The target is tRNA 2-thiouridine synthesizing protein A from Amorphus.

Target sequence: MLSTRDEDDKMSAGSPNGEETHLDLKGLKCPMPVLRLAKAIRSADEGARFRVEATDPMAKLDVAHFCNTKGHRLLESAEGEDGVLSFLVEAGGPTAEATD

Starting nanobody, numbered sequentially along its chain: QVQLVESGGGSVQAGGSLRLSCAASGNTLEDYATGWFRQAPGKEREGVAALYAEIGIAYYADSVKGRFTVSLDNAKNTVYLQMNSLKPEDTALYYCAAKNAYDGSTYLDLGPFAYWGQGTQVTVSA

Predicted structure:
Amino acid sequence: MLSTRDEDDKMSAGSPNGEETHLDLKGLKCPMPVLRLAKAIRSADEGARFRVEATDPMAKLDVAHFCNTKGHRLLESAEGEDGVLSFLVEAGGPTAEATD
Amino acid sequence: QVQLVESGGGSVQAGGSLRLSCAASGNTLEDYATGWFRQAPGKEREGVAALYAEIGIAYYADSVKGRFTVSLDNAKNTVYLQMNSLKPEDTALYYCAAKNAYDGSTYLDLGPFAYWGQGTQVTVSA
């Protein structure tokens, strides 16, 4: 457990605000955005953060479901004025896979 | 290479339920999308549902949404299609199929699916 429930402690592990991996997945049809995210997470350490941009409306449901099912944290989920979906996902790591 | 074997087909009255199974061997399904397709007499084969096991996400044809559910049993390397509220229009030969999950094609298109089971008959009486 972090010393607090505040995400600031978790974000300070080696990088205060510039350590998000950006995944530009605009134009890809589902499930490709989530597959690419899963692939990136597969090789990442626990706590790694991924900023995902997508345009397929189904990605909103798919990313949320993926995180819940596989034990990752969906920290932000938003739709911009241009219709671009943006997600911030924090990896649970290769060993943090959630049980059903 | 993956081999697929369907089971669970049969006859049921309208409103009934059936569960189809698709047992996979030769490879784990993690890198595959598994699809269910069906072909009624005189009609073209059509996509019913798809499951991307690695990410735990399923897709459905509009005609079956809310009635059919696809799921995976990892220990048995088996995909299920739970069919509820069956209608005579669901009568068809049902096939399990698999494709590489990362090929970028849409999830219910027949063409990308390279591995097919033999099919199992579902008959729904009025």

All structures and binding outcomes here are computed predictions, not measurements.

In CDR2, Gly56 makes a backbone hydrogen bond to target His65, while Tyr59 rests on target Pro31 and hydrogen-bonds to Asp62. Does p.Gly56Met with p.Tyr59Leu improve or worsen binding? It worsens predicted binding, so the starting nanobody remains the working design. No reliable pose emerges, but leucine cannot supply tyrosine's hydrogen bond, which may contribute.

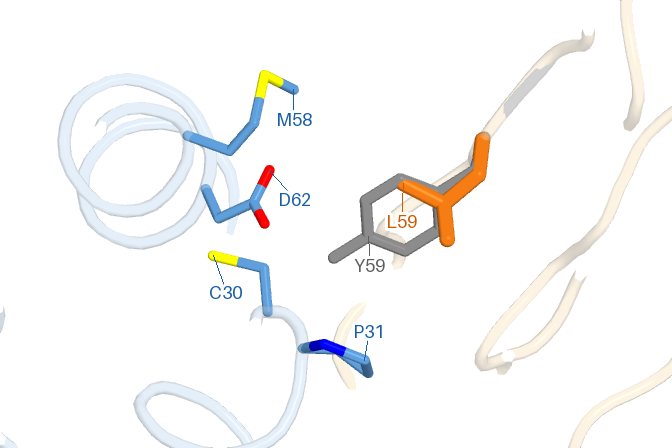
The p.Tyr59Leu variant laid onto the earlier pose near Pro31 and Asp62, with the old side chain gray, the new orange and target residues blue. Throughout, dashed lines are the polar contacts of just the one model drawn; the text counts only contacts that most of the models share.

Tyr52, also in CDR2, lies against target Pro31 and Leu35. Does p.Tyr52Lys with p.Gly56Glu lose or gain affinity? It loses a great deal of predicted affinity. The pose is uncertain, though a charged lysine plausibly suits that nonpolar patch poorly.

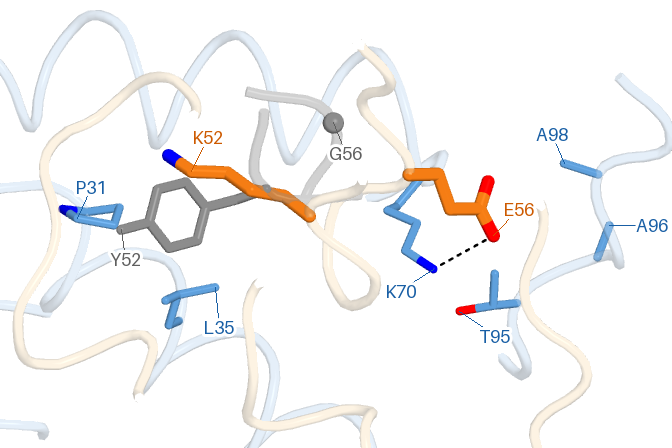
Mutations p.Tyr52Lys and p.Gly56Glu with target Pro31, Leu35 and Lys70.

Glu54 in CDR2 forms a salt bridge with target Arg42 and a backbone hydrogen bond to Lys70; Ala101 in CDR3 grazes target Met32 and Leu35. Does a variant with p.Glu54Arg and p.Ala101Gly hold on more tightly? Seemingly not; its modelled grip loosens sharply. No dependable pose results, but arginine facing these positive residues would probably be repelled.

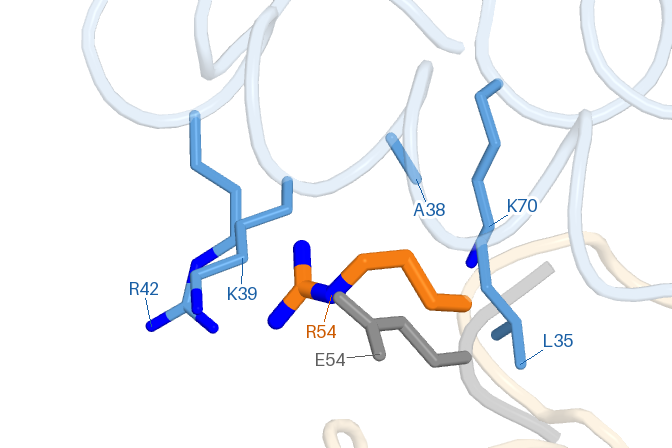
Mutation p.Glu54Arg with target Lys39, Arg42 and Lys70.

Asn100, beside Ala101, has no stable contact. What verdict would you give p.Asn100Arg with p.Ala101Leu? Neutral; predicted binding is essentially flat, and the pair is dropped. Leu101 settles against target Leu35 without evident benefit, and Arg100 finds no partner.

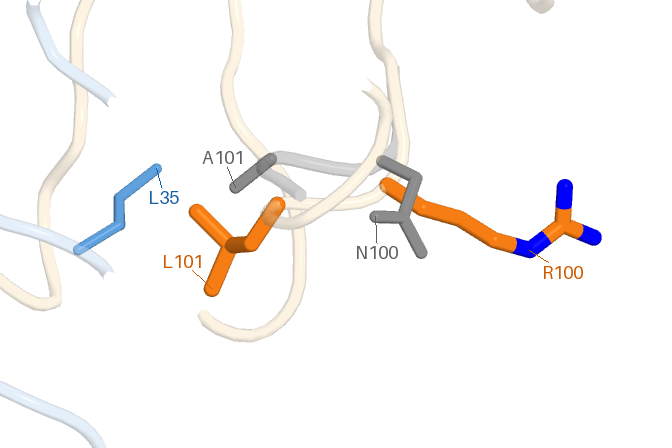
Mutations p.Asn100Arg and p.Ala101Leu with target Leu35.

Ile55 in CDR2 nestles against the target's helical Val34, Leu35 and Phe66, sharing Leu35 with Tyr52. Would you say p.Tyr52Trp with p.Ile55Phe hurts or helps? It hurts predicted binding badly. The model cannot place the variant with confidence; two bulkier side chains may overfill this patch.

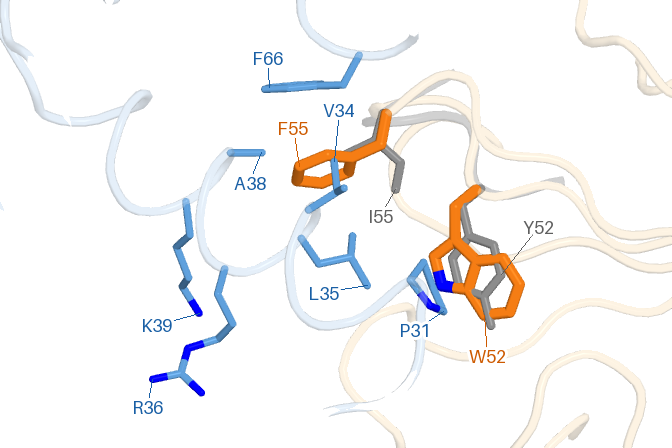
The p.Tyr52Trp, p.Ile55Phe variant laid onto the earlier pose near target Pro31, Val34, Leu35 and Phe66.

Could p.Ile55Leu with p.Tyr59Thr, altering that same hydrophobic cluster and the contacts with target Pro31 and Asp62, give a tighter hold? No, a far looser one is predicted, with no trustworthy pose. Leucine branches differently and threonine lacks tyrosine's reach, so either could be responsible.

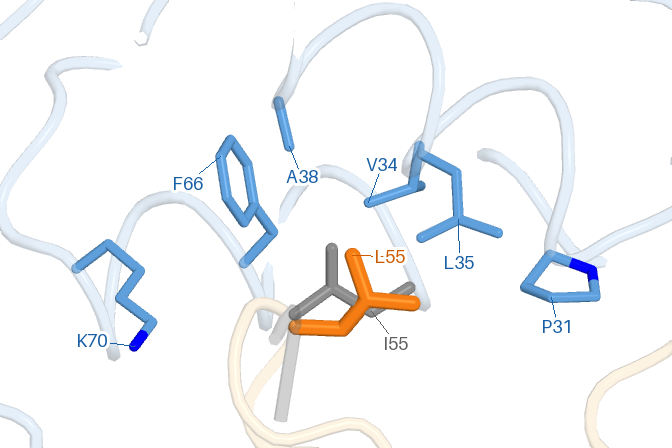
Mutation p.Ile55Leu with target Val34, Leu35 and Phe66.

Ile55 and Ala101 both meet target Leu35, the latter only lightly. Can you tell whether p.Ile55Met with p.Ala101Val improves or worsens binding? It greatly worsens predicted binding and leaves the pose unresolved. Three hydrophobic replacements for Ile55 have now fared poorly, suggesting that its shape matters, although none was tested alone.

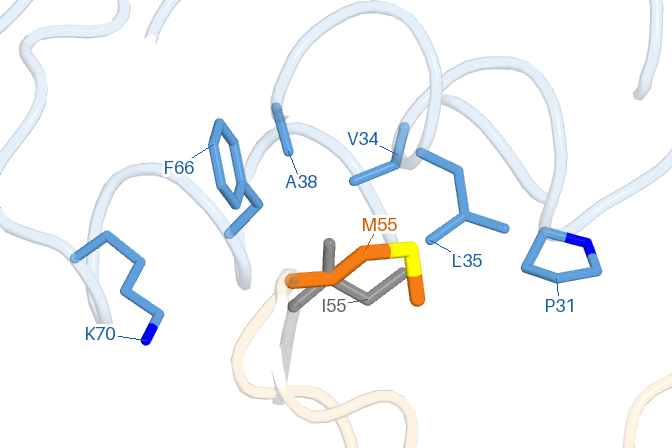
Mutation p.Ile55Met with target Val34, Leu35 and Phe66.

Thr28 in CDR1 has no lasting contact, and Thr106 in CDR3 just brushes target Lys29. Does p.Thr28Ile with p.Thr106Ile lose or gain affinity? It gains predicted affinity, and both mutations enter the working design. Neither isoleucine touches the target consistently, so contacts do not explain the gain.

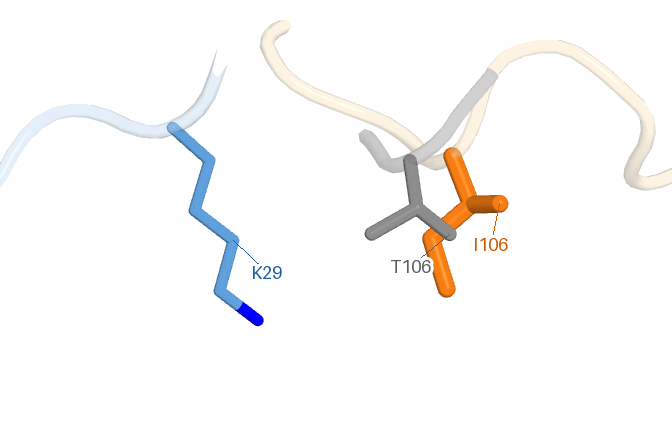
Mutation p.Thr106Ile with target Lys29.

Asp103 and Tyr107, both in CDR3, lack steady contacts. Does a variant with p.Asp103Glu and p.Tyr107Arg hold on more tightly? Seemingly yes, in the model, and both are kept. Glu103 stays unengaged, Arg107 skims target Cys30 and Pro31, and the binder's Tyr102 now leans on target Arg36. CDR3 may have settled more favourably.

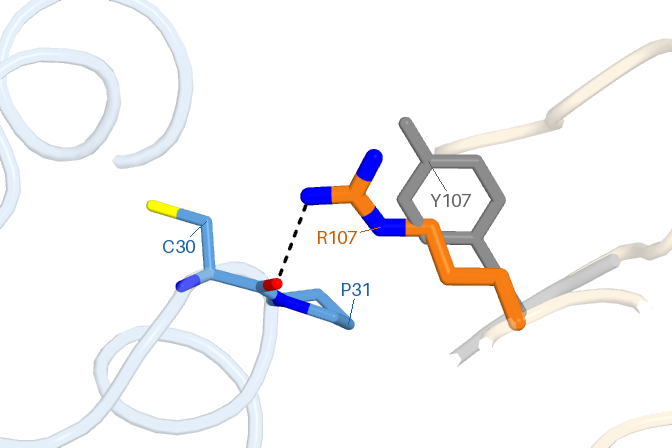
Mutation p.Tyr107Arg with target Cys30 and Pro31.

In CDR1, Leu29 has no regular contact, while Glu30 lies against target Arg42 and forms a salt bridge with it. What is your verdict on p.Leu29Phe with p.Glu30Tyr? Favourable; predicted binding goes up, and both join the working design. Phe29 remains unengaged, and Tyr30 keeps the packing without the salt bridge. An aromatic ring can pair well with arginine, though Phe29 might also help by shaping the loop.

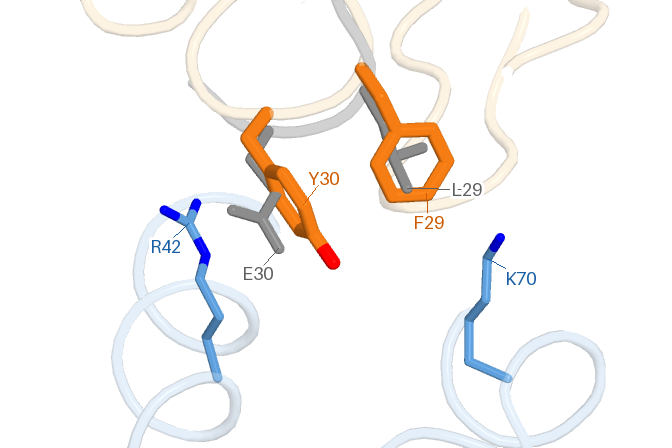
Mutations p.Leu29Phe and p.Glu30Tyr with target Arg42 and Lys70.

In CDR3, Ser105 rests against the target's loop residue Lys29, while Asn100 still has no partner. Does p.Asn100Leu with p.Ser105Val hurt or help? It hurts considerably in the prediction. Leu100 makes no steady contact, and Val105 moves to target Pro31. The binder's Ile57, Tyr59 and Ile106 gain contacts with target Val34, Asp62 and Lys29 respectively, but Tyr52 loses target Leu35, which may matter more.

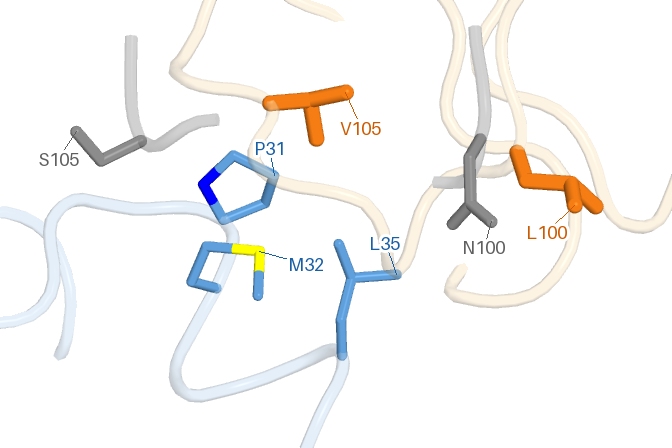
Mutations p.Asn100Leu and p.Ser105Val near target Pro31, Met32 and Leu35, with the old binder laid onto the new pose.

Thr34 in CDR1 does not engage the target. Could p.Thr34Val with p.Ser105Val, again replacing the serine against target Lys29, tighten the hold? No, the computed hold is looser. The binder's new Val34 stays unengaged, and Val105 only grazes target Lys29 and Met32. Contacts alone cannot assign the loss to either mutation.

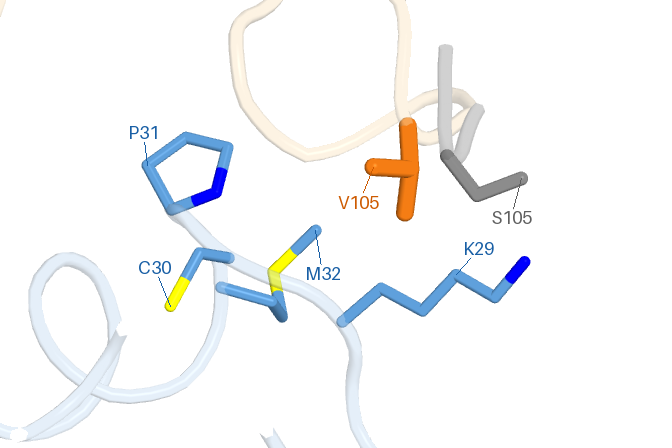
Mutation p.Ser105Val with target Lys29, Pro31 and Met32.

In the working design, Ala101 now sits against target Leu35, with Ser105 still on Lys29. Does p.Ala101Asp with p.Ser105Val improve or worsen binding? Neither; the prediction looks neutral, and the pair is not kept. Asp101 loses its contact, Val105 meets target Pro31, and the pose shifts. The binder's Tyr30 and Asp31 release target Arg42, and Tyr102 leaves target Lys39. New contacts from Tyr30, Ile57 and Tyr59 to target Lys70, Val34 and Cys30 respectively may compensate.

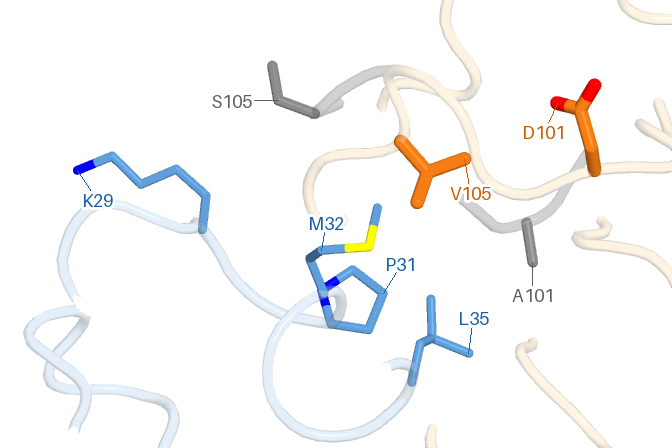
Mutations p.Ala101Asp and p.Ser105Val with target Lys29, Pro31 and Leu35.

Ala114 in CDR3, unlike Ala101 on target Leu35, has no stable contact. Does p.Ala101Asp with p.Ala114Val lose or gain affinity? It loses heavily in predicted affinity. Neither new residue engages, Tyr30 and Asp31 again release target Arg42, and Tyr52 leaves target Leu35. Glu54, Ile57 and Tyr59 gain contacts with target Lys70, Val34 and Asp62 respectively, apparently too little compensation. Aspartate may unsettle the interface, but the previous trial shows that it does not always bring a net loss.

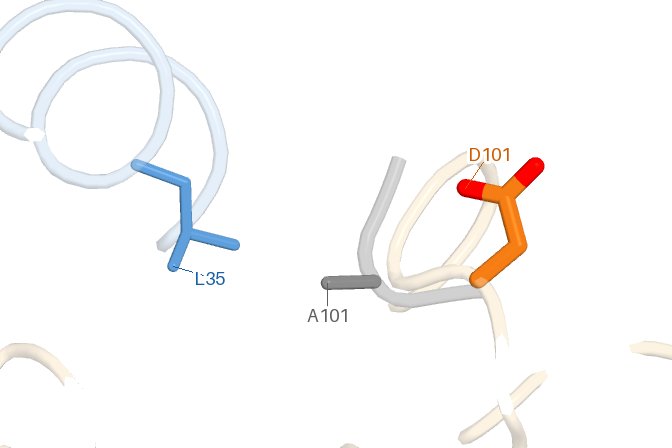
Mutation p.Ala101Asp with target Leu35.

Tyr30 lies on target Arg42, and Tyr52 on target Pro31 and Leu35. Does a variant with p.Tyr30Ser and p.Tyr52Phe hold on more tightly? Seemingly not; its modelled grip is much weaker. Phe52 keeps both contacts, whereas Ser30 scarcely reaches Arg42. That points toward the lost ring at position 30, though the missing hydroxyl at 52 could also count.

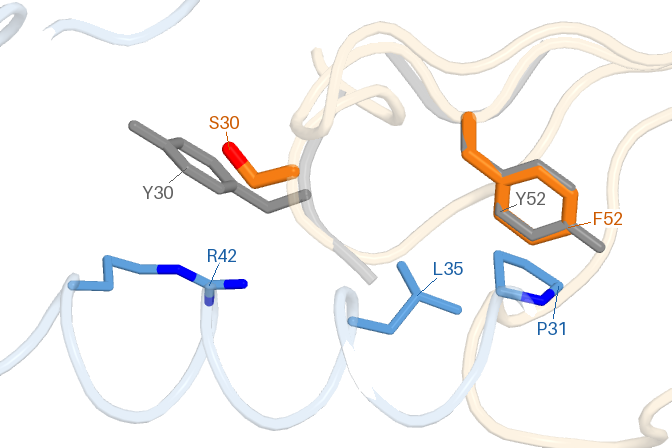
Mutations p.Tyr30Ser and p.Tyr52Phe with target Pro31, Leu35 and Arg42.

Glu54 still pairs with target Arg42, and Gly56's backbone with target His65. How would you judge p.Glu54Gly with p.Gly56Glu? Unfavourable; predicted binding falls steeply. Gly54 makes a backbone hydrogen bond to target Lys70, and Glu56 keeps the His65 bond while packing and forming a salt bridge with Lys70. These apparently cannot replace the Arg42 bridge, or the loop may need glycine at 56.

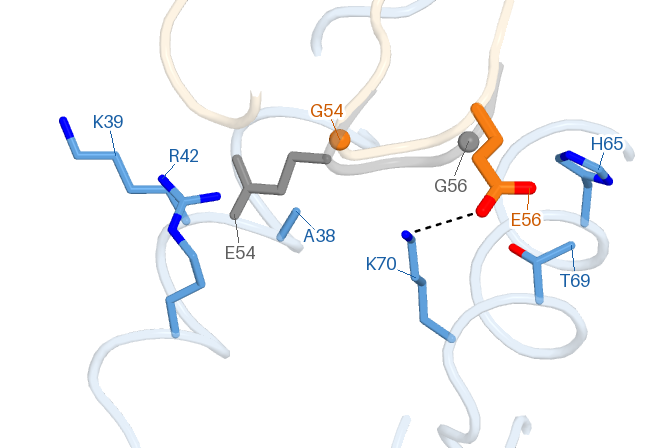
Mutations p.Glu54Gly and p.Gly56Glu with target Arg42, His65 and Lys70.

Next to Tyr30 on target Arg42, Asp31 in CDR1 forms salt bridges with target Lys39 and Arg42. Does p.Tyr30Asp with p.Asp31Ser hurt or help? It hurts predicted binding severely. Asp30 makes only a backbone hydrogen bond to Arg42, Ser31 hardly reaches it, and Ala101 loses target Leu35. Moving the charge by one position seems not to make up for the ring and salt bridges.

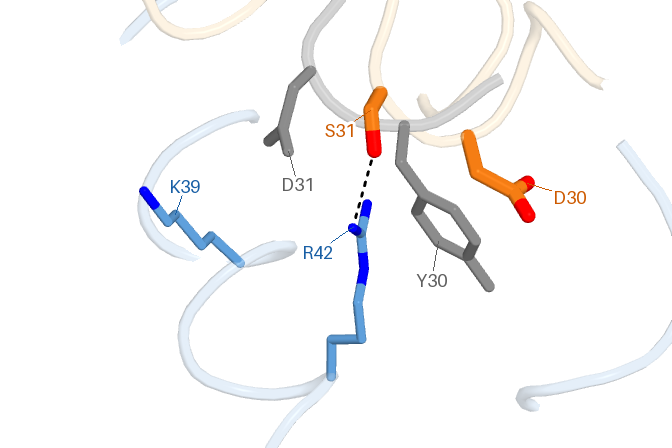
Mutations p.Tyr30Asp and p.Asp31Ser with target Lys39 and Arg42.

The best design overall carries p.Thr28Ile, p.Leu29Phe, p.Glu30Tyr, p.Asp103Glu, p.Thr106Ile and p.Tyr107Arg. It is predicted to bind far better than the starting nanobody, with moderate confidence in the interface.

Final sequence: QVQLVESGGGSVQAGGSLRLSCAASGNIFYDYATGWFRQAPGKEREGVAALYAEIGIAYYADSVKGRFTVSLDNAKNTVYLQMNSLKPEDTALYYCAAKNAYEGSIRLDLGPFAYWGQGTQVTVSA

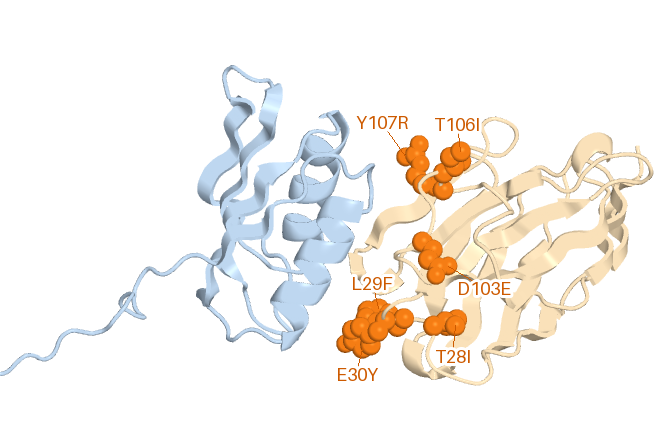
The final complex, with the target pale blue, the binder pale orange and side chains that differ from the start as orange spheres.

Against this target, the predictions favour a well-fitted hydrophobic centre: the binder's Tyr52, Ile55 and Tyr59 over target Pro31, Val34, Leu35 and Phe66, with Ala101 and Tyr102 also on Leu35. Beside it, target Lys39 and Arg42 suit the acidic Asp31, while Arg42 also takes Glu54 and the aromatic Tyr30. The backbones of binder Ala53 and Gly56 bond to target Lys70 and His65, and binder Ile57 and Ser105 rest on target Asp62 and Lys29.

The predictions discourage removing the acids at 31 and 54, shrinking Tyr30, or replacing Tyr52, Ile55, Gly56 or Tyr59, and they show no benefit from valine at 105. The gains came from the CDR1 and CDR3 margins, with CDR2 left intact. Because every trial paired two mutations, each single-position preference remains an inference.